Scientist: The starting design is a nanobody against a DUF4129 domain-containing protein from Deinococcus.

The target sequence is RPALAFVRRRALPPDPALLALHDLSTRLRLPRGPGETPTAYAERAAAHSPQQAPLLRDIARRFNALRYGPQASPEELRQLQALVRQVRRTERT

The nanobody sequence is DVQLVESGGGLVQAGGSLRLSCAASGFTFSRSLMYWGRQAPGKGREWVSGIDPGGGFTAYASSVKGRFTISRDNAKNTLYLQMNNLKPEDTALYYCVKLDDSDDPDYDSDEYFGYWGQGTQVTVSS

Computed backbone of the complex, before any changes:
Amino acid sequence: RPALAFVRRRALPPDPALLALHDLSTRLRLPRGPGETPTAYAERAAAHSPQQAPLLRDIARRFNALRYGPQASPEELRQLQALVRQVRRTERT
Amino acid sequence: DVQLVESGGGLVQAGGSLRLSCAASGFTFSRSLMYWGRQAPGKGREWVSGIDPGGGFTAYASSVKGRFTISRDNAKNTLYLQMNNLKPEDTALYYCVKLDDSDDPDYDSDEYFGYWGQGTQVTVSS
């Protein structure tokens, strides 16, 4: 129904890794490009926010380990989310 | 106004395939995280698959991994779900979701909000 489409509603939690990547881009106000890998995004983000570059590179390293390594544990996913929550939000202009 | 219209559902034999579509309007589709959810009769909602705004990162529930493929066409403002090797337990109302990220400064919360359409019914017979 149009009313459901117009009205904000409680949604299911997204996949934790997908959410973490989206949360990062939202905090930085820096959208990922089409087909941009997490590593490439993190380097671009580090250039955008140089004071946070070590944190952003750590986030990218962990993100790649989740996707290319063995099965990720729930603890590894929570740790990734926690690191993203440390990223300072870019102020609105 | 955000509008999401799902289509492509139907009745299919076990082992068959369907392709769902979601036509989106009223927001910048190419900047939005999108996902598919489903709800079987008498059961709660289940997250199925999601895709980042650029299309380069996808995720799947373990129950559908290897059988379903999510994709998006940002030029057509359309989200897709290709469903292969369907099973009776895949029977559900499928809906696409735009995650609301416009006024949530606390992504630290476990509460998530979004927008979705009426859904499209998928029925898999044994």

How does it sit on the target?

Colleague: All structures and outcomes here come from a structural model, so they are plausible predictions that no measurement has checked. Numbering runs sequentially along each chain, not by an antibody scheme.

The binder's CDR3 lies along an arginine-rich loop near the target's N-terminus, pairing backbones with R9 and A11, while the binder's D100 and E111 form salt bridges with the target's R8 and R10. CDR1 and CDR2 cover the helix that follows, around the target's L18, L21 and H22.

Scientist: The first round is Y112N, in the binder's CDR3. What happens?

Colleague: The predicted effect is strongly negative. Y112 makes a backbone hydrogen bond with the target's A11 and rests against P13, P14 and L19. With asparagine, the model cannot place the binder reliably. Asparagine could make the same backbone bond, so the likely loss is the broad ring covering those nonpolar residues.

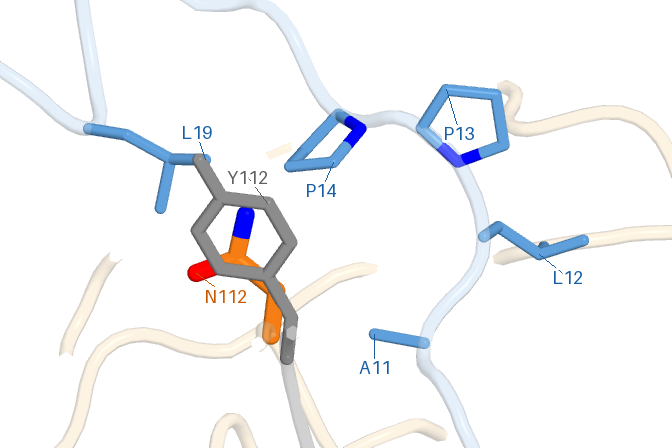
Y112N is shown by the target's A11, P13, P14 and L19, with the old side chain gray, the new one orange and target residues blue. The close-ups each come from a single predicted structure, whose polar contacts are dashed; the text counts only contacts that most of the models share.

Scientist: What about F57I, in CDR2?

Colleague: Its predicted effect is negative. The phenylalanine touches the target's A17, L18, L21 and R67. Isoleucine keeps both leucines but trades A17 and R67 for P38 and F63, and the binder's D108 loses its salt bridge to the target's R27. A flat ring may suit this patch better than a branched chain, so F57 stays.

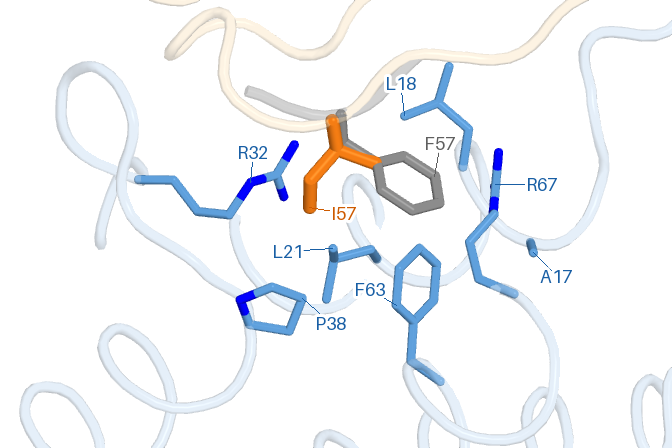
F57I is shown with the target's A17, L18, L21, P38, F63 and R67.

Scientist: And D101F, in CDR3?

Colleague: The predicted effect is positive, making this the best design so far. Aspartate hydrogen-bonds to the target's H22. Phenylalanine gives up that bond but lies against both H22 and L19, and the binder's G54 gains a backbone bond with the target's G35. Covering this partly hydrophobic helix face seems worth more than the polar contact.

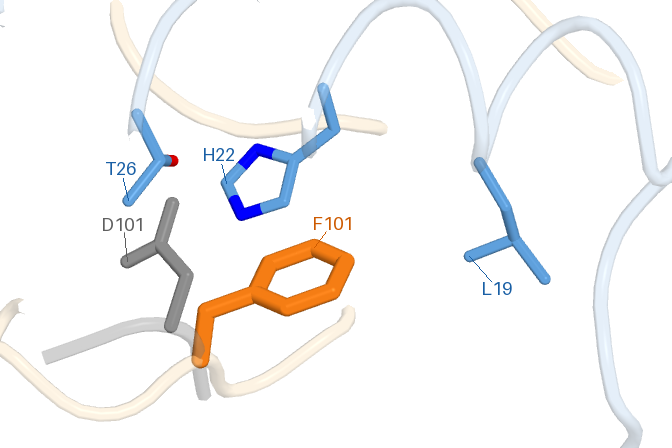
D101F is shown beside the target's L19, H22 and T26.

Scientist: With F101 in place, how does Y35M in CDR1 fare?

Colleague: It has a large negative predicted effect. Y35 sits against the target's L12 and hydrogen-bonds to its backbone. Methionine has no hydroxyl for that bond, which may be why no dependable binding arrangement emerges.

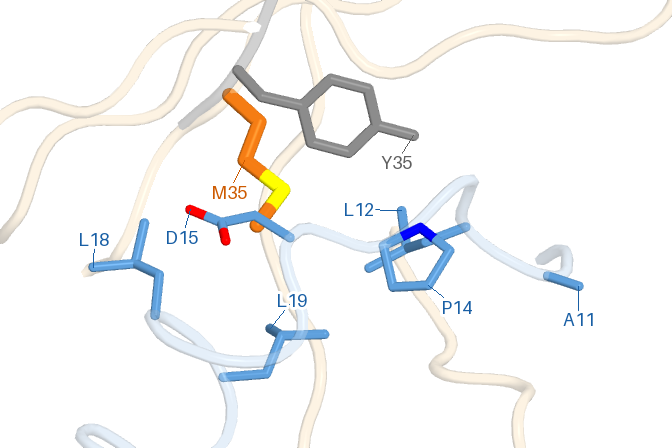
Y35M is shown near the target's A11, L12, P14 and L18.

Scientist: What does F101Y do?

Colleague: Here the prediction is negative, and F101 stays. Tyrosine keeps the contacts with the target's L19 and H22 and adds a hydrogen bond to D23. Elsewhere, the binder's A59 leaves the target's L18, and the binder's P105 loses a backbone bond to R89. Those shifts may offset the new bond, but the contacts do not settle the cause.

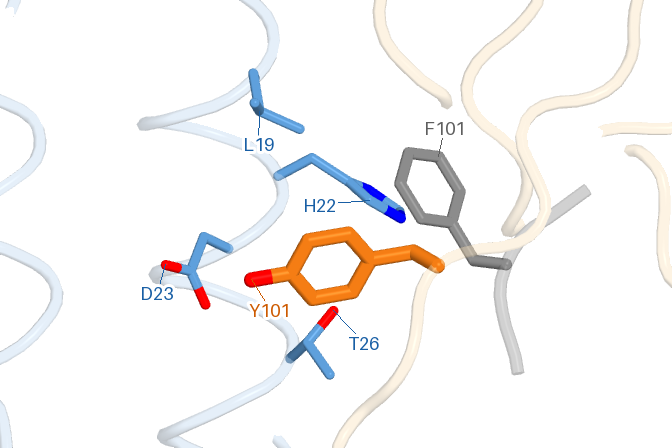
F101Y is shown with the target's L19, H22, D23 and T26.

Scientist: Next is L99Y, also in CDR3.

Colleague: That replacement is positive in the prediction and joins F101 in the best design so far. Leucine touches only the target's P14. Tyrosine keeps P14, reaches A11 and hydrogen-bonds to the backbone of L12, while the binder's W47 gains contact with L12 and L18. An extended loop leaves backbone groups exposed, and tyrosine appears long enough to satisfy one while its ring covers the proline.

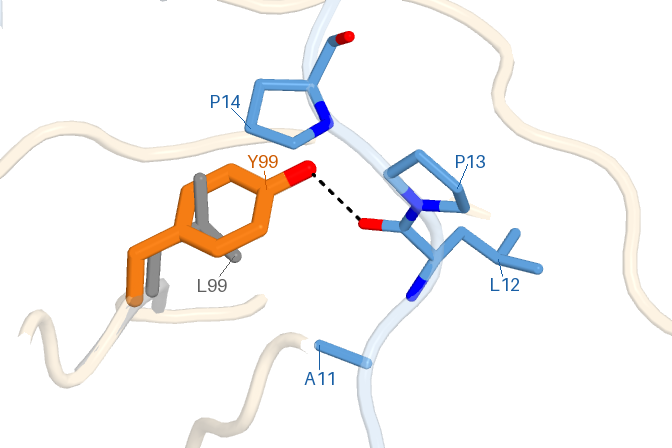
L99Y is shown against the target's A11, L12, P13 and P14.

Scientist: On that design, what comes of D52Y in CDR2?

Colleague: A strongly negative predicted effect. D52 forms a salt bridge with the target's R32 and touches L21. With tyrosine the binder adopts a different pose, where the new residue hydrogen-bonds to the target's D15 and the backbone of A17, and meets L66 and R67. Lost charge, added bulk or both could be responsible.

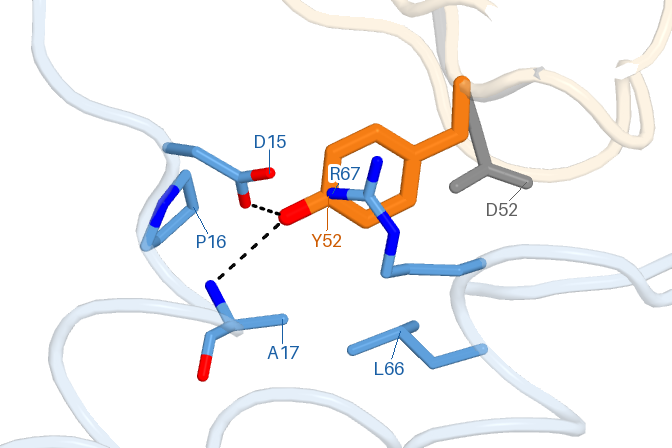
D52Y is shown with the old binder laid onto the new pose, near the target's D15, A17, L66 and R67.

Scientist: And D52T at the same position?

Colleague: The predicted effect is again strongly negative. Threonine touches the target's L18, but the contact with L21 and the bridge to R32 are gone. Since threonine is close to aspartate in size, this points toward the missing charge.

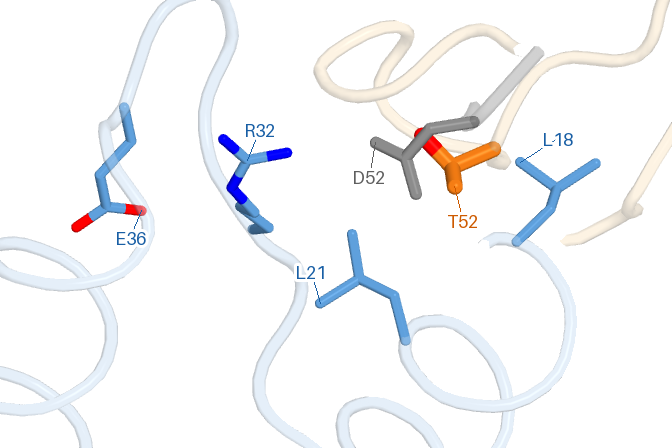
D52T is shown with the target's L18, L21, R32 and E36.

Scientist: How about F113Y, in CDR3?

Colleague: The predicted effect is about neutral, so F113 is kept. Either ring lies along the target's R8, R9 and R10, where an aromatic face can rest on the long arginine side chains. The added hydroxyl finds no partner on the target.

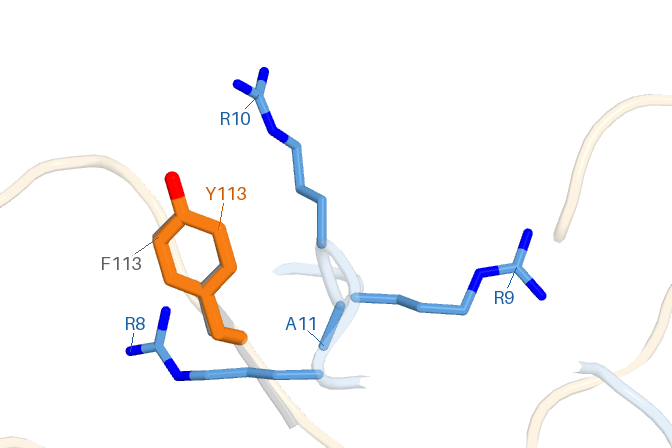
F113Y is shown alongside the target's R8, R9, R10 and A11.

Scientist: What does Y35M do now that Y99 is present?

Colleague: The prediction is just as it was before, strongly negative. The contact and hydrogen bond between Y35 and the target's L12 give way to a complex the model cannot settle on. Y99 also bonds to the L12 backbone, but apparently cannot stand in for Y35.

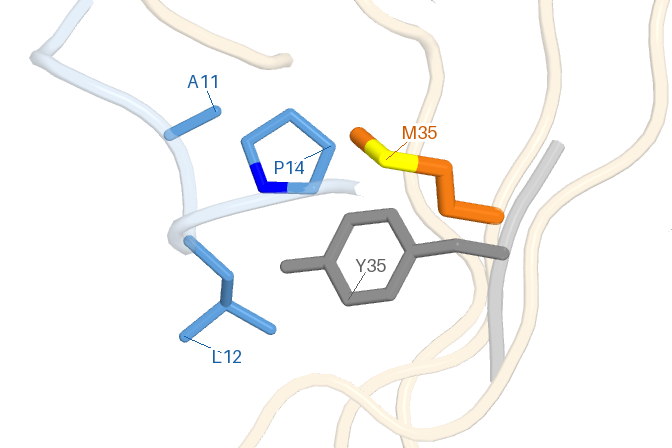
Y35M is shown near the target's A11, L12 and P14.

Scientist: Back in CDR2, what happens with D52G?

Colleague: That replacement has a large negative predicted effect. Aspartate's salt bridge to the target's R32 and its contact with L21 disappear, and glycine only grazes L18 and R32. The binder's W47 also comes away from the target's L18. Large, medium and absent side chains all fare poorly here, so the common cause is probably the loss of the negative charge facing R32.

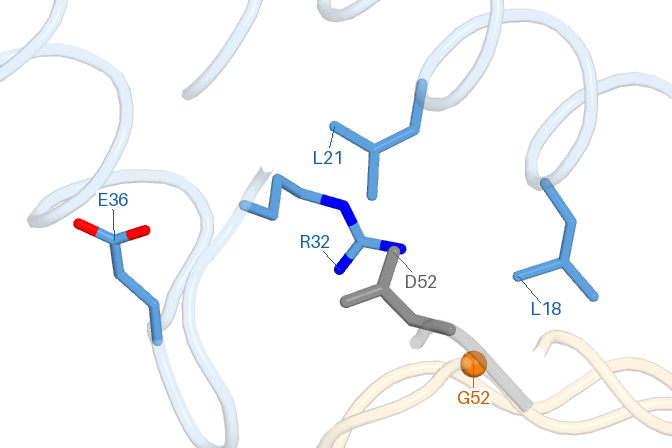
D52G is shown with the target's L18, L21, R32 and E36.

Scientist: What about G114A, in CDR3?

Colleague: Its predicted effect is negative by a wide margin. G114 makes a backbone-to-backbone hydrogen bond with the target's R9, and with alanine the binder has no reliable placement. Even a methyl group may crowd this close approach, or the chain may need angles that only glycine adopts easily.

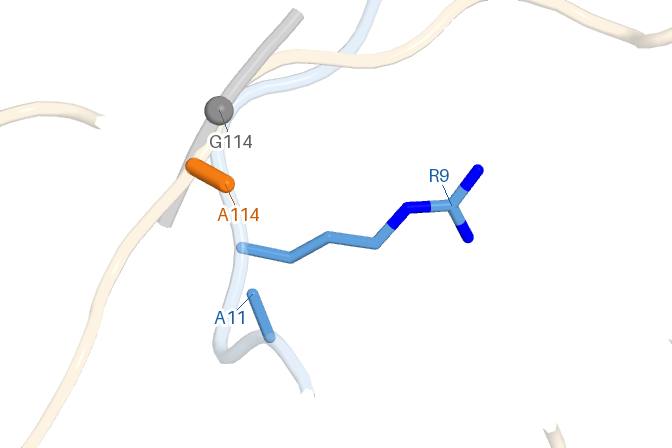
G114A is shown beside the target's R9 and A11.

Scientist: And G114L?

Colleague: Leucine also has a large negative predicted effect. In place of glycine's backbone pairing with the target's R9, there is no trustworthy pose to inspect. A larger side chain would relieve neither crowding nor backbone strain, so both explanations remain open.

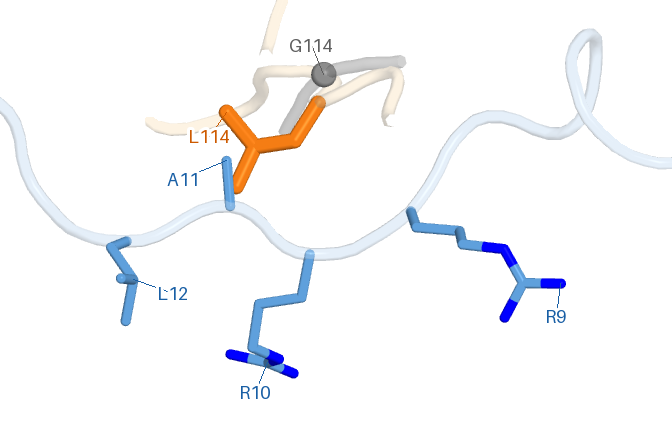
G114L is shown with the variant laid onto the earlier design's pose, by the target's R9, R10, A11 and L12.

Scientist: What does F101D do, restoring the starting residue alongside Y99?

Colleague: The predicted effect is negative. In this design F101 spans the target's P14, L19 and H22, whereas aspartate offers only a hydrogen bond to H22. The binder's Y35 and W47 also shift their packing from L12 to P14. The ring evidently still contributes with Y99 present.

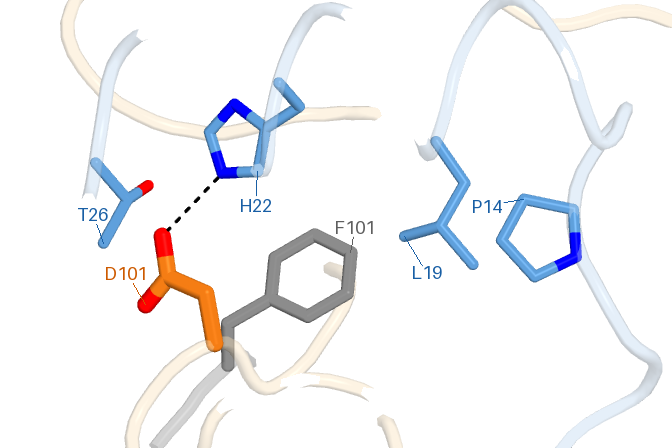
F101D is shown with the target's P14, L19, H22 and T26.

Scientist: And Y99F?

Colleague: That is strongly negative in the prediction. Phenylalanine still meets the target's P14 and picks up L19, but loses A11 and the hydrogen bond to the L12 backbone. The binder's F101 and Y112 also come away from P14. Only the hydroxyl differs, so it probably both makes the bond and positions the ring among its neighbours.

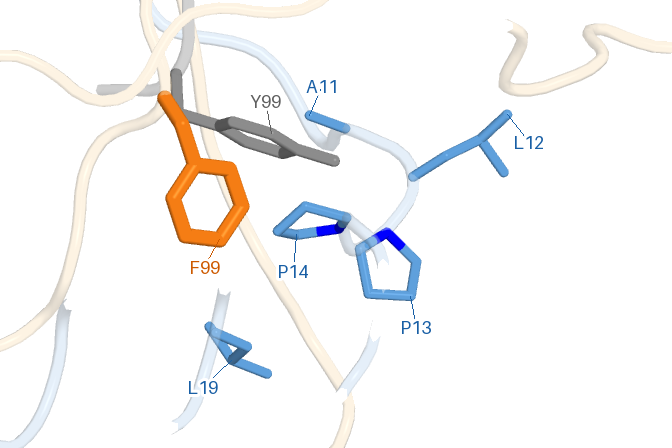
Y99F is shown against the target's A11, L12, P14 and L19.

Scientist: What follows from F101S?

Colleague: A large negative predicted effect. Serine hydrogen-bonds to the target's H22 but leaves behind the ring's packing against P14, L19 and H22, and the binder's G54 loses its backbone bond to G35. As with aspartate, a bond to histidine seems a poor exchange for nonpolar coverage.

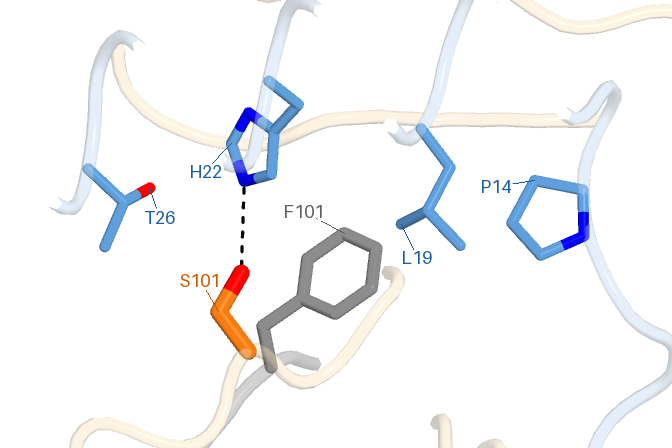
F101S is shown beside the target's P14, L19, H22 and T26.

Scientist: How does Y35W fare?

Colleague: The predicted effect is strongly negative. Where tyrosine touches the target's L12 and bonds to its backbone, tryptophan leaves the binder without a credible placement. It is aromatic and can donate a hydrogen bond, but with a different size and geometry. Together with methionine, that suggests a site fitted to tyrosine's shape and hydroxyl.

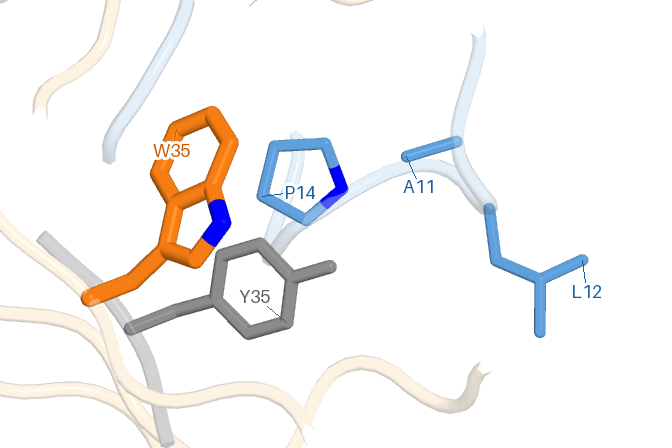
Y35W is shown near the target's A11, L12 and P14.

Scientist: Which design is best overall?

Colleague: The one carrying D101F and L99Y. It is predicted to be far better than the start, with moderate confidence in its interface.

Its sequence is DVQLVESGGGLVQAGGSLRLSCAASGFTFSRSLMYWGRQAPGKGREWVSGIDPGGGFTAYASSVKGRFTISRDNAKNTLYLQMNNLKPEDTALYYCVKYDFSDDPDYDSDEYFGYWGQGTQVTVSS

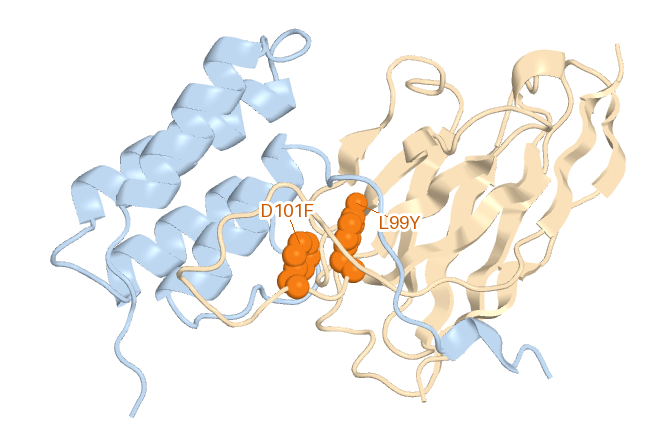
The whole final complex is shown with the target pale blue, the binder pale orange and the side chains that differ from the start as orange spheres.

Scientist: So what does this target want from a binder?

Colleague: The predictions favor a binder that grips the backbone of the target's loop and covers the adjoining helix. On the binder, that means tyrosines at 35 and 99 to hydrogen-bond with the target's L12, glycine at 114 to pair with R9, and tyrosine at 112 over P13, P14 and L19. Phenylalanines at 57 and 101 suit the helix, and aspartate at 52 supplies a negative charge for the target's R32. Position 113 accepts either phenylalanine or tyrosine.

They disfavor removing the hydroxyl at 35 or 99, adding a side chain at 114, neutralizing 52, or putting small polar residues at 101 or 112. A new hydrogen bond is not automatically a gain either, as tyrosine at 101 shows.